The target is the minor tail protein.

Target sequence: MPVTYTDAHRNAAAMAIAGLGNRVGLYVGSTRVGTVYADTTWGAAVKITESSVDKAQTTGSKVTISVPGGTLANGSIIDHYGIHNGTTLLRRIPLPQSVVVNDGSQGFDIDVTPVLKFRGE

Starting binder sequence: DRARRQDPNSPLIFDMILTDKLAPMSIEYNSETDTVTASSTDPKVELSVKGDVVELRFGKRSLRADQKLGRIFIN

Co-folded model of the target and the binder:
């Protein structure tokens, strides 16, 4: 039998984890994309239910990360974003769509709305 | 009065926007609805939609979303 968390407890736990860092960076696999970043603001945690599992979710404000031209080689695939405390990586999360940079000589922006989900146990 | 806000189940949402400096176009992917939205701010941007592929072109630059591959291509 799994442990039953109250909604309020699960939400508080999610907020505590989110509070550990709010800096968003981009990744090609495990390799950070340059030094680019943007700092999100975590919203209040809310209850969600996915496949009959109750969770807490906090959603960060959408951030824009500008990647200068010349940062990535042609054909690089940005497939993760990361949440950091300053320069320290805490989590690396798959993007729901990977981004293939065919011409890395040109700059571009990527917007990311980061999400943290907490179930417990 | 009974219209409780059912917060939508809060799926992961990610967007991608190409910079305005190089092209006045963007492609957004919404993971909640599994949809791609193409937009532009310049009438010279060309849109094509063929099957699961949405493409915006402006000069030599392009953004192409391929839903089957789960990839967005930047040229």
């Amino acid at each position: 039998m799994p442990v039953t968390y109250t909604d309020a407890h699960r939400n508080a736990a999610a907020m505590a984890i989110a509070g550990l860092g709010n800096r968003v960076g981009l990744y090609v696999g495990s390799t950070r994309v340059g030094t680019v970043y943007a700092d999100t603001t975590w919203g209040a945690a809310v209850k969600i239910t996915e496949s009959s599992v109750d969770k807490a979710q906090t959603t960060g404000s959408k951030v824009t990360i500008s990647v200068p031209g010349g940062t990535l080689a042609n054909g690089s695939i940005i497939d993760h974003y990361g949440i950091h405390n300053g320069t320290t990586l805490l989590r690396r999360i798959p993007l729901p769509q990977s981004v293939v940079v065919n011409d890395g000589s040109q700059g571009f922006d990527i917007d990311v709305t980061p999400v943290l989900k907490f179930r417990g146990e | 009065d009974r219209a409780r806000r059912q917060d939508p189940n809060s799926p992961l949402i990610f967007d991608m926007i190409l910079t305005d400096k190089l092209a006045p176009m963007s492609i957004e992917y919404n993971s909640e609805t599994d949809t791609v939205t193409a937009s532009s701010t310049d009438p010279k941007v060309e849109l094509s939609v063929k099957g699961d592929v949405v493409e915006l072109r402006f000069g030599k630059r392009s953004l192409r979303a391929d839903q089957k591959l789960g990839r967005i291509f930047i040229n």

All structures and binding outcomes here are computed predictions; none has been measured.

## Round 1: Ile72

Could tryptophan in place of the binder's Ile72 weaken the interaction with the target?

Result: Yes, it is predicted to weaken it greatly. The backbone of Ile72 hydrogen-bonds to the target's Ser98 and Val100, pairing strand with strand. With tryptophan, no reliable bound arrangement emerges, perhaps because the bulky ring disturbs that pairing. Isoleucine stays.

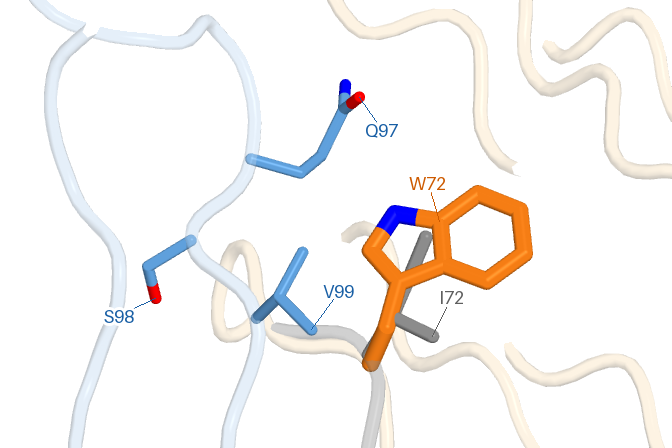
Tryptophan in place of Ile72, with the old side chain gray, the new one orange, and target Gln97, Ser98 and Val99 blue. These views use one predicted model apiece and draw its polar contacts as dashes; the text counts only contacts that most of the models share.

## Round 2: Tyr29

Does histidine in place of the binder's Tyr29 improve, impair or maintain binding?

Result: It is expected to impair it severely. Tyrosine rests against the target's Pro96 and Gln97, while the histidine variant cannot be placed with confidence. The smaller, more polar ring may cover the proline poorly.

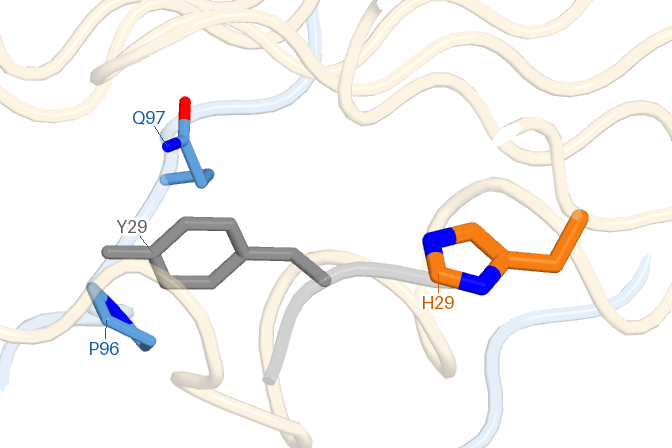
Histidine in place of Tyr29, overlaid on the earlier pose, with target Pro96 and Gln97.

## Round 3: Leu12 and Met16

With isoleucine in place of the binder's Leu12 and histidine in place of its Met16, would the complex be more or less stable?

Result: Far less stable, by prediction. Leu12 only grazes the target's Lys117, and Met16 lies against the target's Ile110. The variant finds no convincing fit, and we cannot tell which mutation is responsible.

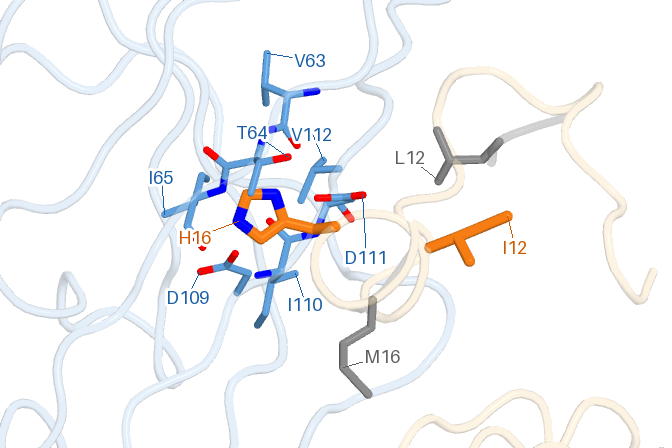
Isoleucine in place of Leu12 and histidine in place of Met16, overlaid on the earlier pose, with target Val63 to Ile65 and Asp109 to Val112.

## Round 4: Met16

Could tyrosine in place of the binder's Met16 weaken the interaction?

Result: Yes, predicted binding falls sharply. Methionine meets the target's hydrophobic Ile110, but tyrosine yields no dependable complex. A rigid ring may not fit where a flexible chain does. The starting binder remains the best design so far.

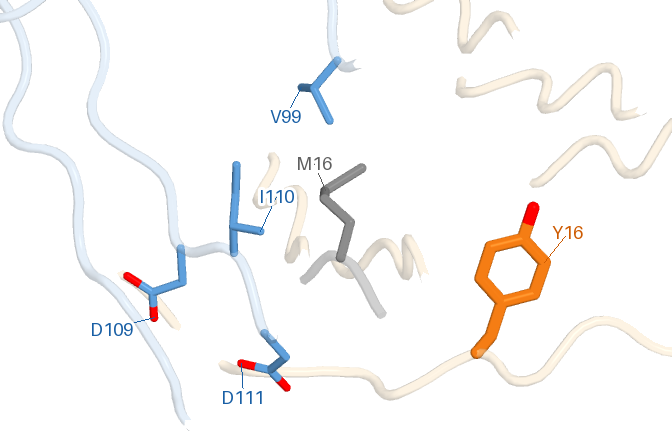
Tyrosine in place of Met16, overlaid on the earlier pose, with target Val99 and Asp109 to Asp111.

## Round 5: Ile13

Does threonine in place of the binder's Ile13 help binding, hurt it or leave it alone?

Result: It is predicted to help, and it is carried forward. Isoleucine brushes the target's Val115; threonine brushes both Val115 and Thr113, which explains little. The binder also shifts. Its Lys21 and Arg61 form salt bridges with the target's Asp109 and Asp103, respectively, and its Met16 reaches target Gln97, while its Ser31 leaves target Pro96. The gain may come from this repositioning.

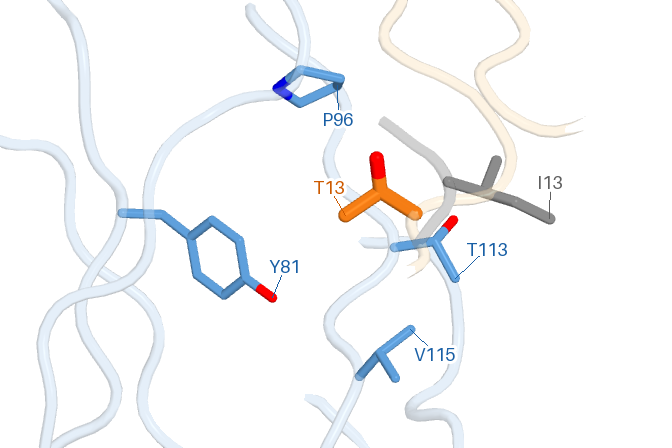
Threonine in place of Ile13, with target Tyr81, Pro96, Thr113 and Val115.

## Round 6: Arg61

If glutamine went into the binder in place of Arg61, would the complex be more or less stable?

Result: Less stable, as modelled. Arginine pairs with the target's negative Asp103 and leans on its Gln106. Glutamine hydrogen-bonds to Gln106 but cannot make the salt bridge, a plausible reason for the decline. The binder's Leu22, Ile74 and Asn75 also lose contacts with this target loop.

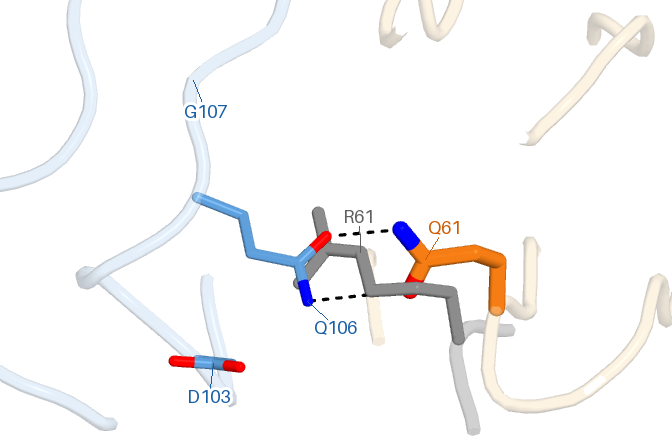
Glutamine in place of Arg61, with target Asp103, Gln106 and Gly107.

## Round 7: Asn9

Could tryptophan in place of the binder's Asn9 weaken the interaction?

Result: Yes, the predicted loss is large. This loop asparagine has no steady contact with the target, yet the variant has no trustworthy bound position. The contacts do not explain why.

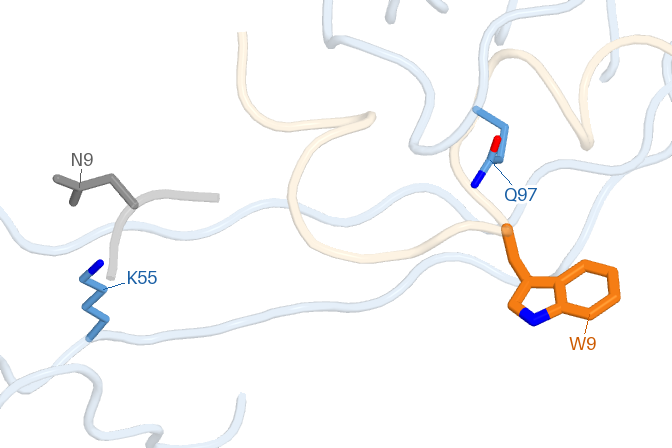
Tryptophan in place of Asn9, overlaid on the earlier pose, with target Lys55 and Gln97.

## Round 8: Asn9 and Ile72

Do tyrosine in place of the binder's Asn9 and arginine in place of its Ile72 improve, impair or maintain binding?

Result: They are expected to impair it badly. Asn9 has no regular partner, whereas Ile72 lies against the target's Gln97 and pairs with its Ser98 and Val100. No reliable complex emerges. Both positions fare poorly with tryptophan, so either mutation could be responsible.

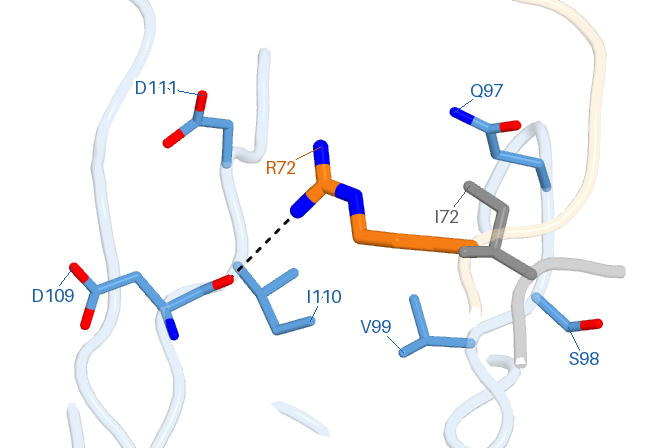
Arginine in place of Ile72, with target Gln97 to Val99 and Asp109 to Asp111.

## Round 9: Leu18 and Ala23

With isoleucine in place of the binder's Leu18 and glycine in place of its Ala23, would the complex be more or less stable?

Result: More stable, by prediction, and both mutations join the best design so far. Position 18, on the binder's first strand, trades the target's Phe108 and Ile110 for its Leu95 and Val112. Loop position 23 has no steady contact before or after.

The binder shifts, and its Asn9 and Pro11 gain hydrogen bonds to target Arg119. Its Met16 leaves target Gln97 and Ile110, and its Ile17 loses a backbone bond to target Asp111. This round alone cannot apportion the credit.

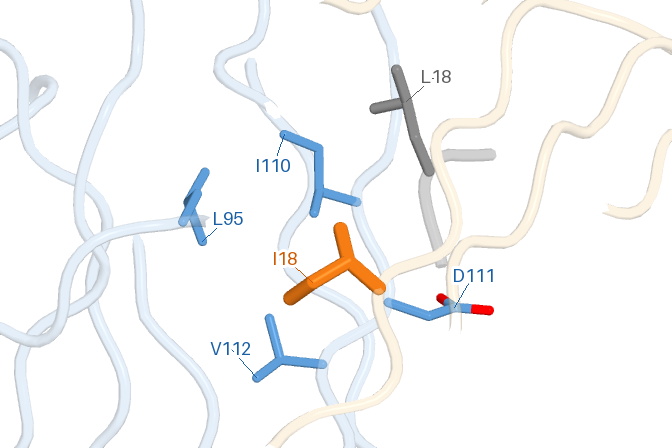
Isoleucine in place of Leu18, with the old binder overlaid on the new pose, beside target Leu95 and Ile110 to Val112.

## Round 10: Ile18

Could leucine back in place of the binder's Ile18 weaken the interaction?

Result: Unlikely; predicted binding stays similar. Both side chains touch the target's Leu95, with leucine reaching its Ile110 instead of Val112. This suggests that the binder's Gly23 supplies the previous gain, perhaps by freeing the loop's backbone. The best design so far keeps Ile18.

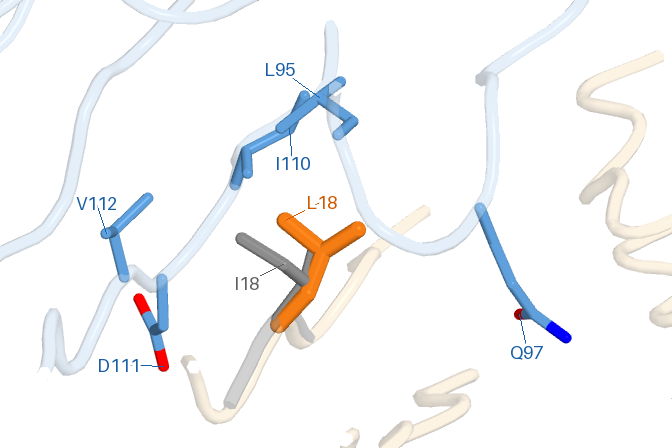
Leucine in place of Ile18, with target Leu95, Gln97 and Ile110 to Val112.

## Round 11: Thr19 and Lys21

What do arginine in place of the binder's Thr19 and aspartate in place of its Lys21 do to binding?

Result: They are predicted to impair it greatly. Thr19 and Lys21 make backbone hydrogen bonds to the target's Asp111 and Asp109, respectively, and the lysine forms a salt bridge with Asp111. Afterward those bonds are gone: Arg19 bridges to target Asp109, Asp21 has no lasting contact, and the shifted binder loses hydrogen bonds to target Arg119. The acidic patch may repel aspartate, though neither mutation is tested alone.

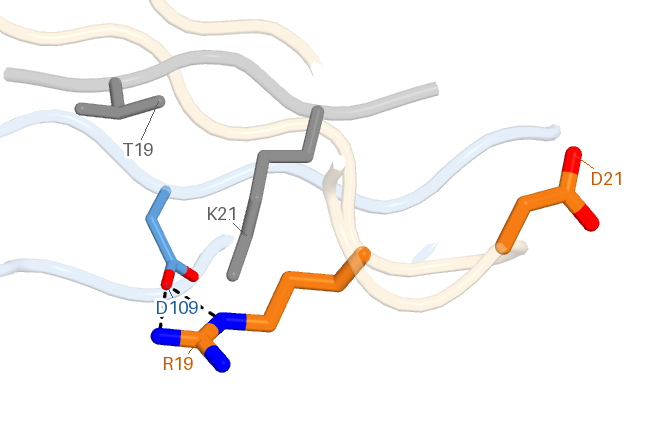
Arginine in place of Thr19 and aspartate in place of Lys21, with the old binder overlaid on the new pose, beside target Asp109.

## Round 12: Met16

If valine went into the binder in place of Met16, would the complex be more or less stable?

Result: About equally stable, as modelled, so methionine stays. It now sits against the target's Tyr81, Leu95 and Pro96, and valine keeps Tyr81 and Pro96. Aliphatic chains may suit this position better than rings, although the ring variants come from before the binder's shifts.

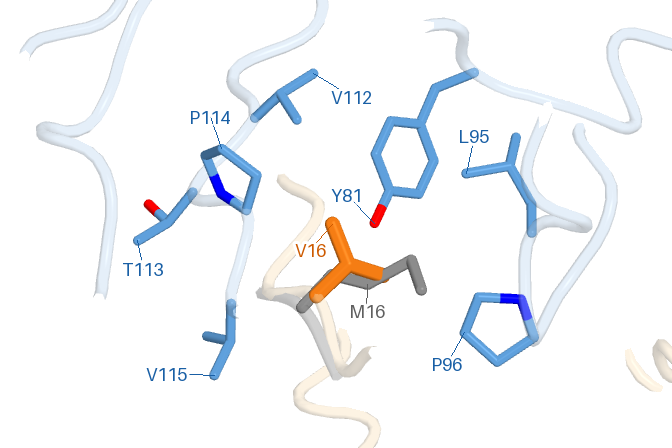
Valine in place of Met16, with target Tyr81, Leu95, Pro96 and Val112 to Val115.

## Round 13: Pro11 and Asp15

Could alanine in place of the binder's Pro11 and asparagine in place of its Asp15 weaken the interaction?

Result: Yes, a steep drop is predicted. Asp15, although near the target's like-charged Glu50, forms a salt bridge with target Lys117; asparagine keeps only the backbone bond to target Val115. Alanine retains proline's backbone bond to target Arg119 but loses the neighbouring Gly120. Lost charge pairing and a looser loop could both contribute.

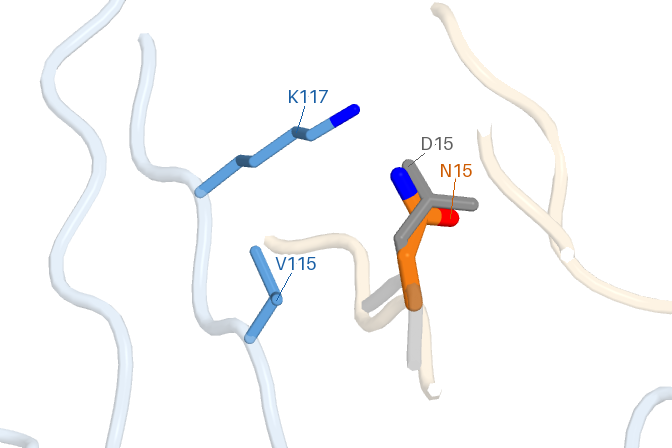
Asparagine in place of Asp15, with target Val115 and Lys117.

## Round 14: Arg61

Does asparagine in place of the binder's Arg61 improve, impair or maintain binding?

Result: It is expected to maintain it. In this pose arginine simply rests on the target's Gln106, and asparagine hydrogen-bonds to the same residue. Unlike in round 6, there is no salt bridge to lose, which may explain the difference. Arginine stays.

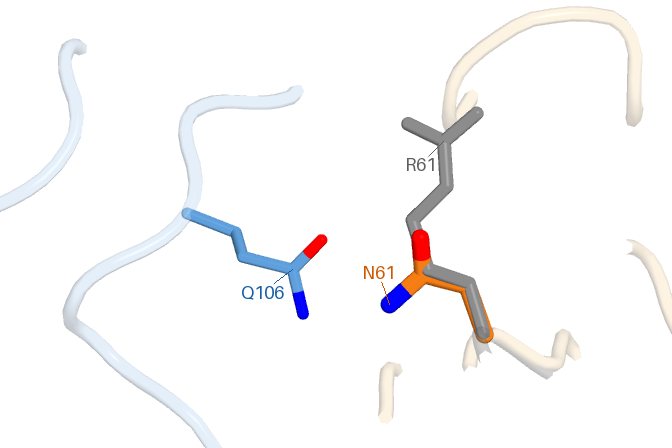
Asparagine in place of Arg61, with target Gln106.

## Round 15: Asp20

With valine in place of the binder's Asp20, would the complex be more or less stable?

Result: More stable, by prediction, and valine is carried forward. Aspartate only skims the target's Val99, Asp109 and Ile110, while valine settles against Val99. A nonpolar, strand-favoring residue probably suits this largely hydrophobic spot better than an acid.

Elsewhere, the binder's Met16 gains target Val112, its Ile18 moves from Val112 to target Ile110, and its Arg61 hydrogen-bonds to the backbone of target Asp103. Its Ile17 and Lys21 lose some packing.

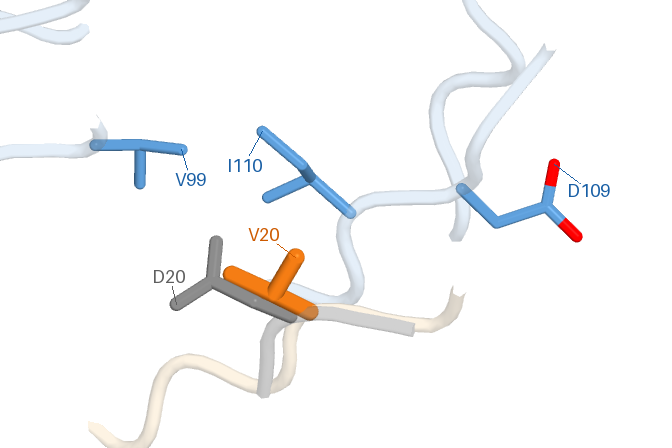
Valine in place of Asp20, with target Val99, Asp109 and Ile110.

## Round 16: Gln67

Could methionine in place of the binder's Gln67 weaken the interaction?

Result: Unlikely; computed binding is about the same. Either loop residue makes only glancing contact with the target's Gln97, so little seems to depend on it. Glutamine stays.

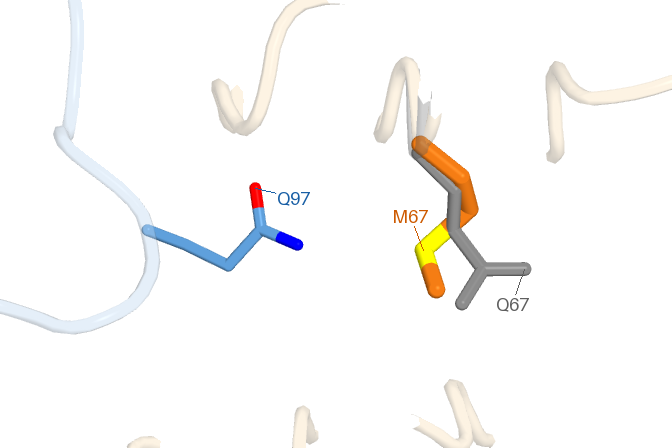
Methionine in place of Gln67, with target Gln97.

## Round 17: Phe73

Does threonine in place of the binder's Phe73 help binding, hurt it or leave it alone?

Result: Predicted binding is essentially unchanged. Both residues lie against the target's Val100, and threonine also meets its Asn102, so the aromatic ring appears dispensable. Phenylalanine stays.

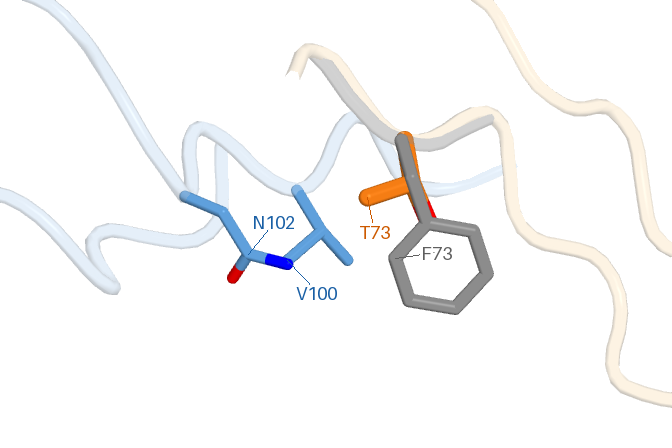
Threonine in place of Phe73, with target Val100 and Asn102.

## What the target wants

The best design overall comes from round 15. It carries Thr13, Ile18, Val20 and Gly23, and is predicted to bind far better than the start, with a confidently modelled interface.

Final binder sequence: DRARRQDPNSPLTFDMIITVKLGPMSIEYNSETDTVTASSTDPKVELSVKGDVVELRFGKRSLRADQKLGRIFIN

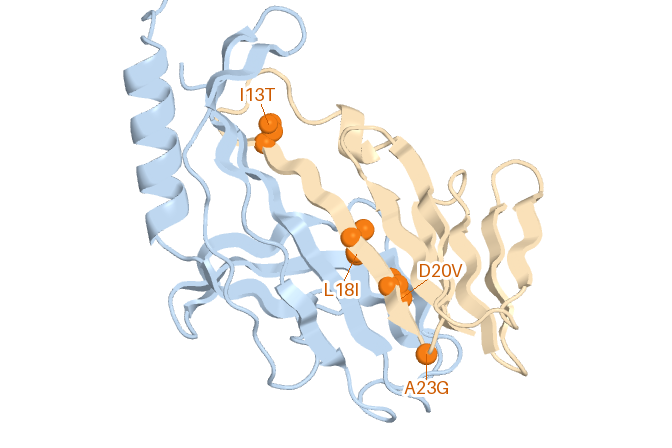
The whole final complex, with the target pale blue, the binder pale orange, and side chains that differ from the start as orange spheres.

The predictions favor a binder that pairs backbone to backbone with the target's strands. Its first strand follows target Asp109 to Lys117, and its Gly70, Ile72 and Ile74 follow target Ser98 to Asp103.

They favor nonpolar side chains at binder positions 12, 14, 16, 18 and 20, covering a target surface that includes Leu116, Ile93, Leu95, Ile110 and Val99. Isoleucines at binder positions 72 and 74 and tyrosine at 29 extend that packing. Threonine at 13 and probably glycine at 23 appear to help indirectly.

Charges in the favored design are largely complementary: binder Asp15 meets target Lys117, binder Lys21 meets target Asp111, and binder Arg61, depending on the pose, meets target Asp103. The binder's small, polar Asn9 hydrogen-bonds to target Arg119.

The predictions leave some latitude at binder positions 67 and 73. They argue against bulky replacements at 9 and 72, rings at 16, histidine at 29, and combinations that remove the charge at 15 or reverse it at 21.